The target is an Fe2OG dioxygenase domain-containing protein from Flavobacteriaceae.

Target sequence: MEKVFQDITDFERKKQDFKKIGYIKFTSFFMKETFSSLLKESNTLLESHAKRKDFQMEETNNSPRKISTVSGHVIQEESKFITELYNNESLIEFLEELSGVKLYITPDISDRHAIHKLHKKNDVHGGHIDTYPFVLITCLEAPTEDGGGELEFVPYSTNLDDLGTKKSIIDAIKTGDSYFMHAGMSVHRVLPLRENTNRTVLVFTYADEISKDIKLSYSTDQLYN

Starting nanobody, numbered sequentially along the chain: QVQLQESGGGLVQTGGSLRLSCKASGRTDGIEPMAWSRQAPGKQREFVASILLNFDITYYSGSVKGRFTVSRDNAKETVYLQMNDLKPEDSAVYYCAATKDLYSLRDLDEYEYWGRGTQVTVSS

Computed backbone of the complex, before any changes:
């Protein structure tokens, strides 16, 4: 079958780096044709199915959400391409080798593969940890330089109060880049947009042995309906 | 055990540019991050910029953001500070620092290893 992501140079070092901070970024991760198809399909899904969510999440100490989403359920029904990529054996095996953990598709379909979009000044995805431990995030459209929307996380801390402190790591992603994160053990947020600009990401979420039987993410109802 | 050597300081006119280098040697395995600080006479040492070497993630103080760029070479042995649009208030001794403690990225008090510094003087 067609190769979907690039060969990763210096893989053993990247594996050690991932273990150290629960985060690694890959420049232009997917092959050009795969990324072009992801972008085209995701834009169609956003145009037809995006839902705007403005709320504070009680489970995360009322941290704000000002975000547009396309649920994993919609993606599974409307995009065979994205669904098959999420289930791609070579991709999953790569992520298992990178993390050193056996990965499983999530029982919660809405959280498997979702699209998240910020587009207005002050749009935000507030501080949280995920129900399922691992995410691969692909940047479909990055905000303008200095436009906000950076990822902030604290390696292996589940304390929401560590966000916004000197303990945190802040990283911006560029269109076409992907990052892999231990989002179940590291508090994280997407910082507010500082201007009207787009931050669009495709979110692939994977379970581990402990979480493979959790049927519903705590965030699904409010983020995806 | 880790030695840091800065270079590239000097005298430059307002609006000019300068590029500082910091080479790490000795027992450098596990160093992450590396940072630049500066201290003007009679002032406290202040954070300028830092980089996570293996992740190429950078941070800047508000006073230098947009004018200064921190980077590193492919071997991760040298960190650079490109300083553009220099102002008289940028005049200081610039110090390179490093630590093996990831959680102390922007907290200069947590940095274990320090260079001897290089003088930057920006004239009017």
């Amino acid at each position: 079958m067609e190769k979907v992501f690039q060969d990763i140079t210096d893989f053993e070092r990247k594996k050690q780096d991932f273990k150290k901070i629960g985060y690694i970024k890959f420049t232009s991760f997917f092959m050009k044709e795969t990324f072009s198809s992801l972008l085209k399909e995701s834009n169609t899904l956003l145009e037809s199915h995006a839902k705007r969510k403005d709320f504070q999440m009680e489970e995360t100490n009322n941290s704000p959400r000002k975000i547009s989403t396309v649920s994993g359920h919609v993606i599974q029904e409307e995009s065979k391409f994205i669904t098959e990529l999420y289930n791609n054996e070579s991709l999953i095996e790569f992520l298992e080798e990178l993390s050193g953990v056996k990965l499983y598709i999530t029982p919660d379909i809405s959280d498997r593969h979702a699209i998240h979009k910020l587009h207005k000044k002050n749009d935000v995805h507030g501080g949280h940890i995920d129900t399922y431990p691992f995410v691969l995030i692909t940047c479909l459209e990055a905000p303008t330089e200095d436009g906000g929307g950076e990822l902030e996380f604290v390696p292996y801390s589940t304390n929401l109060d560590d966000l916004g402190t000197k303990k945190s790591i802040i990283d911006a992603i560029k269109t076409g880049d992907s990052y892999f994160m231990h989002a179940g053990m590291s508090v994280h947020r997407v910082l507010p947009l500082r201007e009207n600009t787009n931050r669009t990401v495709l979110v692939f979420t994977y379970a581990d042995e402990i979480s493979k039987d959790i049927k519903l993410s705590y965030s699904t109802d409010q983020l995806y309906n | 055990q880790v030695q840091l050597q800065e270079s590239g300081g000097g005298l430059v006119q307002t609006g000019g540019s300068l590029r500082l280098s910091c080479k790490a040697s000795g027992r450098t395995d596990g160093i992450e991050p590396m940072a630049w600080s500066r201290q003007a006479p009679g002032k406290q040492r202040e954070f300028v910029a830092s980089i996570l070497l293996n992740f190429d993630i950078t941070y800047y103080s508000g006073s230098v953001k947009g004018r200064f760029t921190v980077s590193r070479d492919n071997a991760k042995e040298t960190v650079y500070l490109q300083m553009n649009d220099l102002k008289p208030e940028d005049s200081a001794v610039y110090y390179c620092a490093a630590t093996k403690d990831l959680y102390s990225l922007r907290d200069l008090d947590e940095y274990e290893y320090w260079g001897r510094g290089t003088q930057v003087t920006v004239s009017s």

Every structure and outcome here is a computer model's prediction, and none is a laboratory measurement.

What does I57R, in the nanobody's CDR2, do to the starting design?

Prediction: The mutant is expected to be a much weaker binder. I57 rests against target strand residues I169 and D171, whereas the arginine mutant has no reliable pose. A long, charged side chain probably fits this spot poorly, despite the nearby aspartate. The starting design remains the current lead.

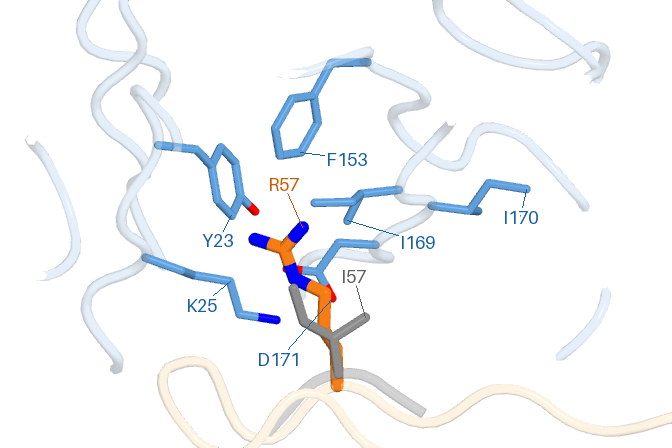
I57R overlaid on the earlier pose near target Y23, I169 and D171, with the old side chain gray, the new one orange and target residues blue. Throughout, dashed lines are the polar contacts of just the one model drawn; the discussion ignores those that don't recur across predictions.

How does Y103P, in CDR3, compare?

Prediction: It ranks about the same and is not kept. Y103 lies against target P155, while proline makes no consistent contact. Binder D107 loses its salt bridge to target K166, but binder N54 gains a hydrogen bond to target D17, which may compensate.

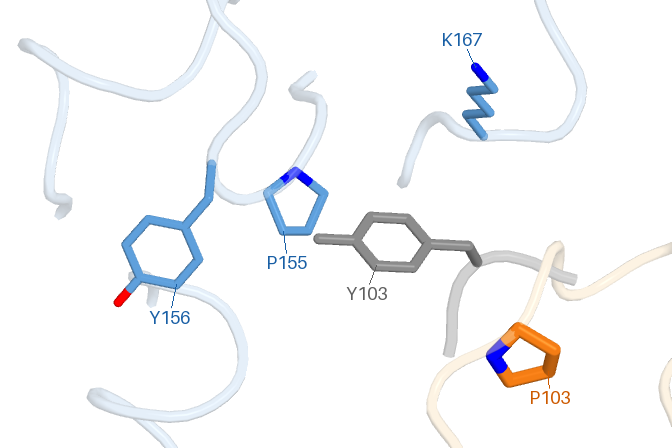
Y103P beside target P155, Y156 and K167.

What happens with D101S+R106E, both in CDR3?

Prediction: The pair is predicted to bind more weakly and is dropped. D101 has no regular target partner, but R106 hydrogen-bonds to target loop residue S168, including its backbone. The mutant cannot be placed with confidence. Reversing the charge at 106 plausibly disrupts those bonds, though neither substitution is tested alone.

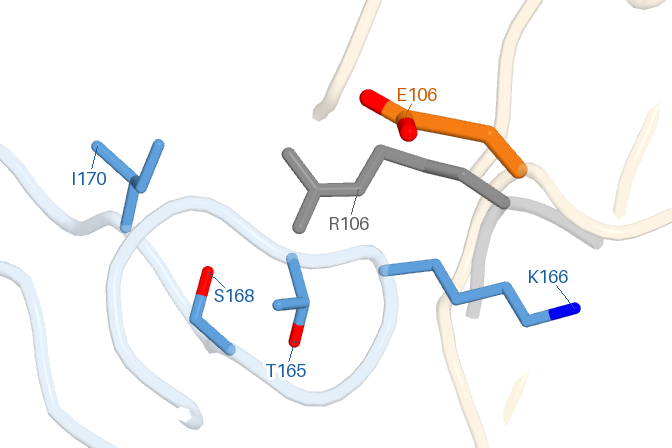
R106E overlaid on the earlier pose near target T165, K166 and S168.

What is the effect of Y59E, in CDR2?

Prediction: This mutant ranks better and becomes the current lead. Glutamate keeps tyrosine's hydrogen bond to the target I170 backbone but gives up the ring's packing. Binder framework residue K65 gains a salt bridge to target E150, and binder I57 reaches target Y23. Binder Y103 moves from target P155 to I21, while binder L102 leaves target I21 and R106 loses its bond to the target S168 backbone. The benefit may come from this wider rearrangement.

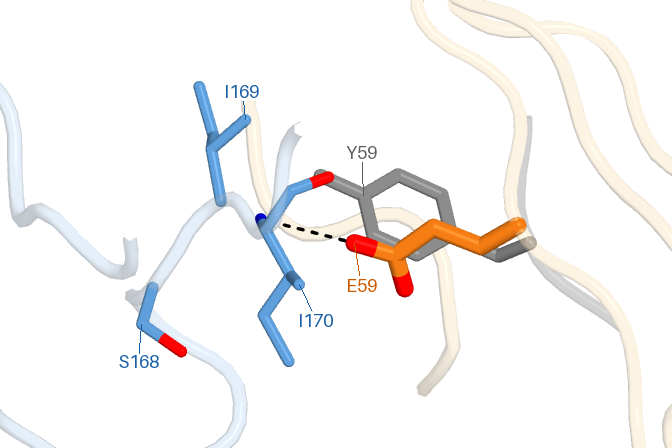
Y59E beside target S168, I169 and I170.

With E59 in place, how does I57N fare?

Prediction: Much weaker binding is expected, so I57 stays. Isoleucine now nestles against target Y23, I169 and D171, and with asparagine the model finds no dependable arrangement. A polar amide is probably a poor match for the aromatic and aliphatic surfaces there.

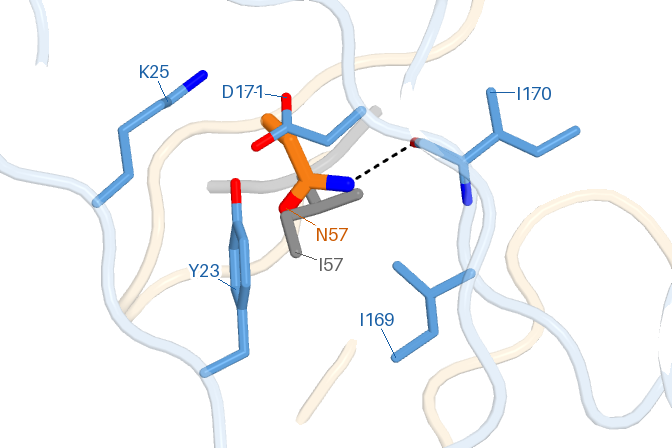
I57N beside target Y23, I169 and D171.

What follows from N54Q, in CDR2?

Prediction: The mutant ranks far worse and is set aside. N54 only grazes target helix residues R13 and D17, yet lengthening it by a methylene leaves the pose uncertain. Such light contacts do not explain so large a loss.

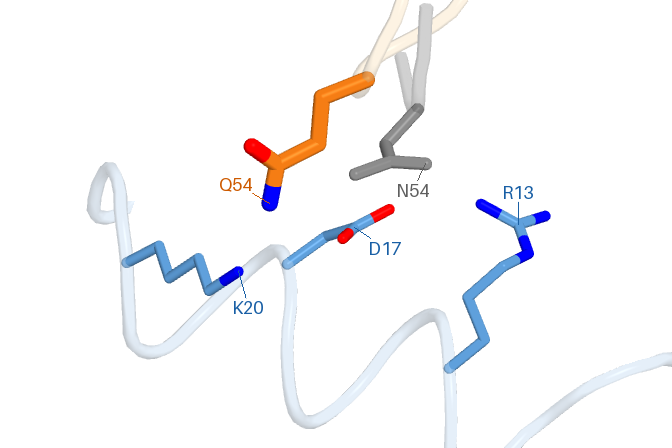
N54Q beside target R13, D17 and K20.

What does S104A change in CDR3?

Prediction: It is predicted to bind far more weakly, and serine is retained. S104 hydrogen-bonds to the backbone of target K166, while the alanine mutant has no convincing pose. Alanine lacks serine's hydroxyl, which suggests that this group helps hold CDR3 against the target loop.

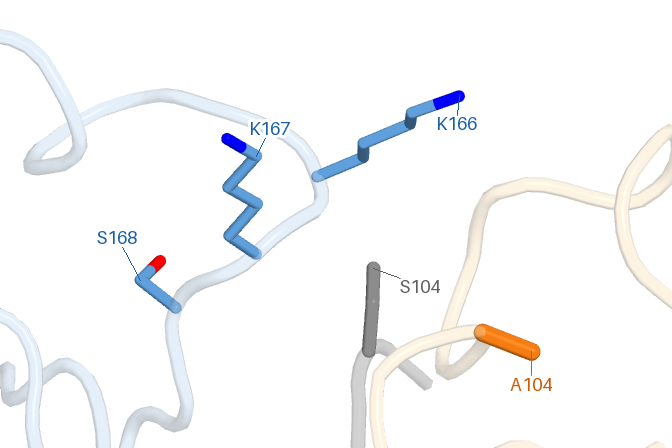
S104A overlaid on the earlier pose near target K166, K167 and S168.

How does E59F compare with the current lead?

Prediction: This one is expected to be a weaker binder, so E59 stays. Phenylalanine leans on target I169 but cannot replace glutamate's hydrogen bond to the target I170 backbone. Binder R106 regains its bond to the target S168 backbone, while binder K65 and D107 lose their salt bridges to target E150 and K166. Nonpolar packing alone seems insufficient at 59.

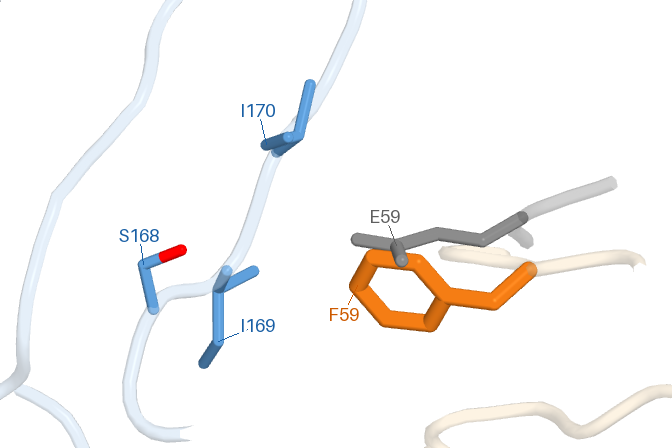
E59F beside target S168, I169 and I170.

What about E59V?

Prediction: Valine ranks far worse and is discarded. No trustworthy pose emerges to replace the one in which E59 bonds to the target I170 backbone. Short and nonpolar, valine presumably offers neither a polar group nor the reach of a ring.

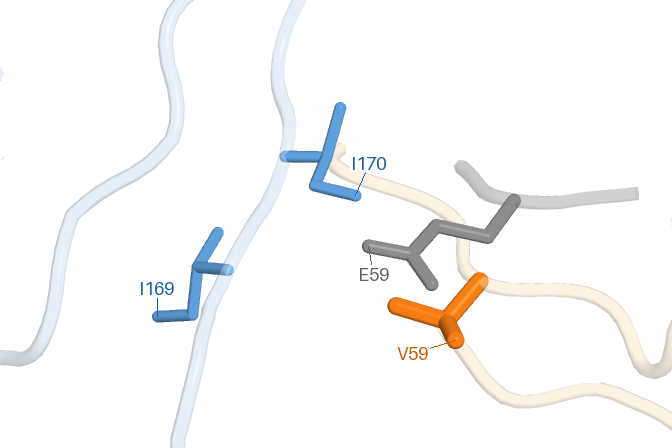
E59V beside target I169 and I170.

What is the result of D107W, in CDR3?

Prediction: The mutant is predicted to bind more weakly and is not adopted. D107 lies against target K166 and forms a salt bridge with it, whereas the tryptophan mutant's placement is uncertain. A small acid likely suits this lysine better than a bulky neutral ring.

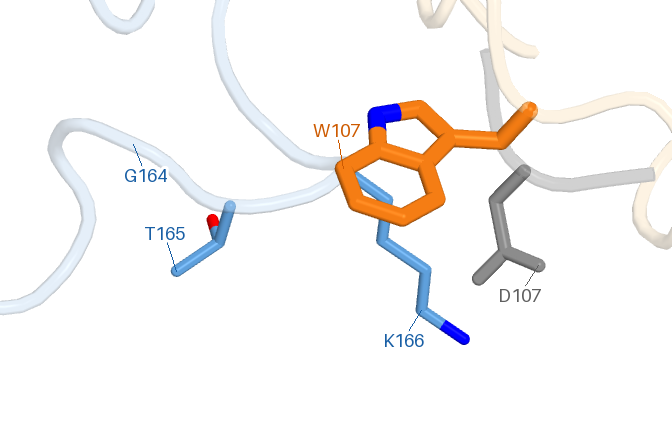
D107W beside target G164, T165 and K166.

What does F55Y do in CDR2?

Prediction: It is expected to be a stronger binder and takes over as the current lead. Tyrosine preserves phenylalanine's packing against target helix residues D17 and I21 and adds a hydrogen bond to the D17 backbone. The hydroxyl probably supplies a polar anchor without disturbing the ring's fit.

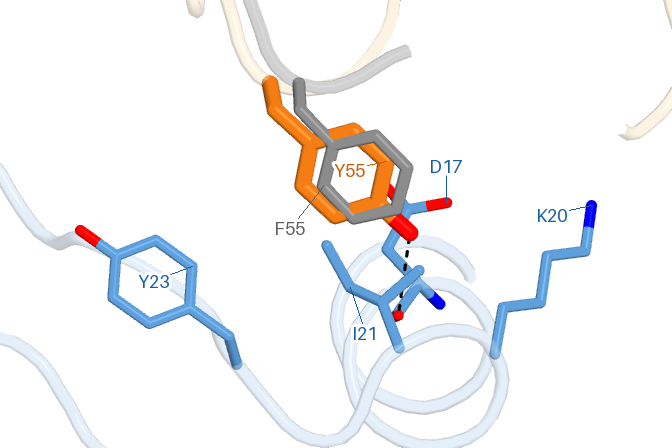
F55Y beside target D17, K20, I21 and Y23.

In the design carrying Y55 and E59, how does I57M fare?

Prediction: It ranks far worse, leaving the current lead unchanged. Isoleucine's contacts with target Y23, I169 and D171 give way to an unresolved pose. Methionine is also hydrophobic, but flexible and unbranched, so shape appears to matter too.

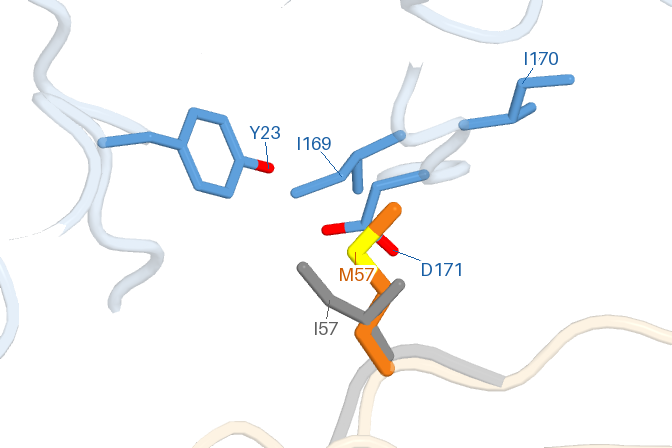
I57M overlaid on the earlier pose near target Y23, I169 and D171.

And I57T?

Prediction: Far weaker binding is predicted, and threonine is not kept. The model cannot confidently seat this mutant where I57 meets target Y23, I169 and D171. Threonine shares isoleucine's branching but is smaller and more polar, so branching alone seems inadequate.

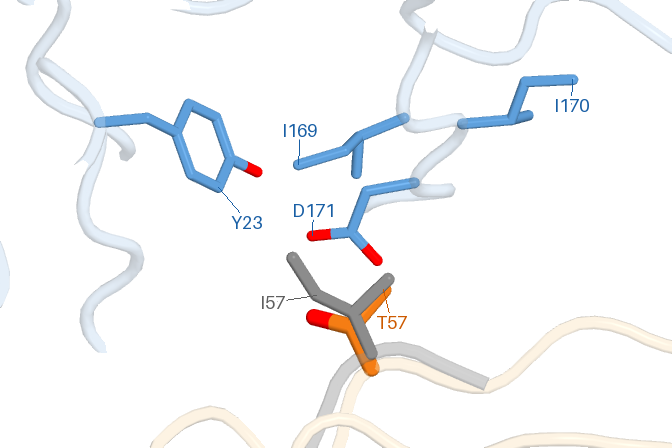
I57T overlaid on the earlier pose near target Y23, I169 and D171.

What happens with I57W?

Prediction: Tryptophan is expected to make a much weaker binder, so I57 remains. Again no reliable pose replaces the packing on target Y23, I169 and D171. The ring may be too large for a site that seems to need isoleucine's combination of size, shape and hydrophobicity.

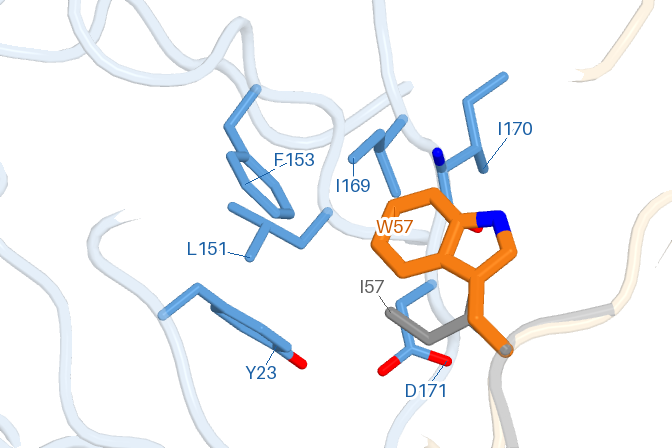
I57W overlaid on the earlier pose near target Y23, F153, I169 and D171.

What is the effect of Y103N, in CDR3?

Prediction: The mutant ranks far worse and is dropped. Y103 now lies against target K20 and I21, whereas asparagine merely brushes target K167. Binder L102 picks up target I21, but binder E32 comes near target D17, another negative charge. Proline was tolerated when Y103 faced target P155, so the ring may matter specifically when it sits on the helix.

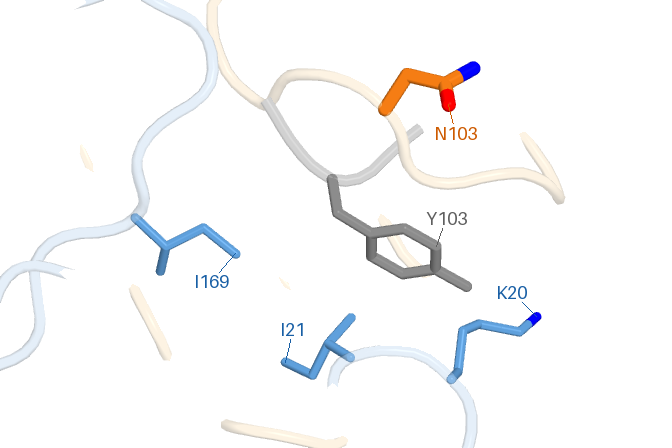
Y103N beside target K20, I21 and I169.

How does L102V+L105Q, in CDR3, compare?

Prediction: Together they are predicted to bind more tightly, and both enter the current lead. Position 102 has no persistent target contact before or after, and glutamine loses L105's faint touch on target I169. Elsewhere, binder L52 packs against target I169 and binder D101 forms a salt bridge with target K20, while binder E59 loses its bond to target I170. The gain may be indirect and cannot be assigned to either substitution.

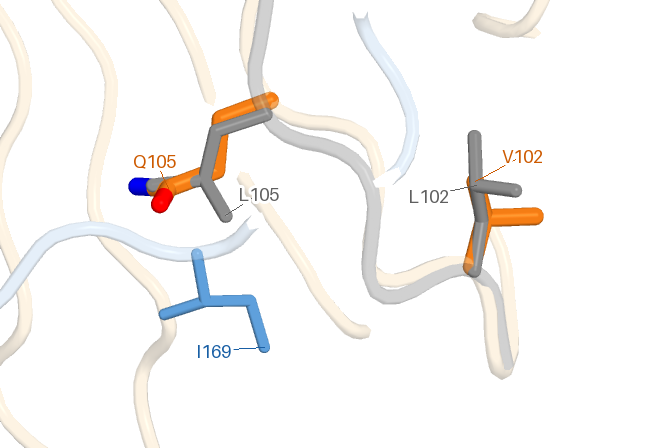
L102V+L105Q, with target I169 drawn.

In that background, what does E59Y do?

Prediction: Restoring tyrosine ranks better, and the substitution is kept. E59 no longer has a steady partner, whereas Y59 packs against target I170. Binder Q105 now rests on target I169 and hydrogen-bonds to the I170 backbone, and binder K65 pairs with target E150. The links from binder D101 to target K20 and from binder S104 to the target K166 backbone disappear. Since glutamate outranked tyrosine earlier, the preference at 59 seems to depend on the surrounding residues, perhaps because Q105 can now supply the backbone bond.

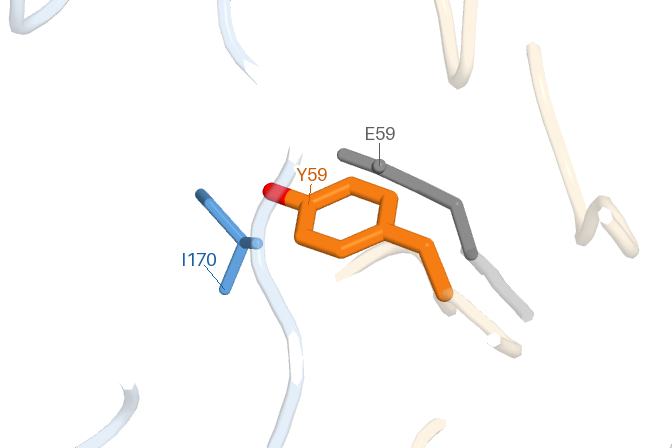
E59Y beside target I170.

The best design overall is F55Y+L102V+L105Q, with position 59 back at its original tyrosine. It ranks far better than the start, and its interface is modelled with confidence.

Final sequence: QVQLQESGGGLVQTGGSLRLSCKASGRTDGIEPMAWSRQAPGKQREFVASILLNYDITYYSGSVKGRFTVSRDNAKETVYLQMNDLKPEDSAVYYCAATKDVYSQRDLDEYEYWGRGTQVTVSS

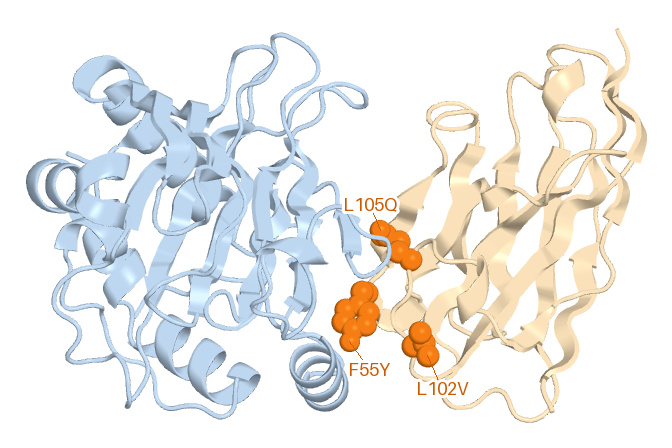
The whole final complex, with the target pale blue, the binder pale orange and side chains that differ from the start as orange spheres.

Against the target's strands, the predictions favor binder I57 on target Y23, I169 and D171, with binder L52 also on I169. Binder Y59 and Q105 cover target I170, the glutamine bonding to its backbone, and binder K65 pairs with target E150. Position 59 does best with a long side chain bearing a polar group, tyrosine or glutamate according to context.

On the target's helix, they favor aromatic rings: binder Y55 on D17 and I21, with a hydrogen bond to the D17 backbone, and binder Y103 on K20 and I21. Along the target's loop, they favor polar side chains, with binder R106 bonding to T165 and S168, binder D107 against K166 and serine retained at 104.

The predictions argue against replacing binder I57, lengthening N54, removing the S104 hydroxyl, or putting phenylalanine or valine at 59, asparagine at 103 or tryptophan at 107. Glutamate at 106 is also suspect, though it is tested only alongside D101S.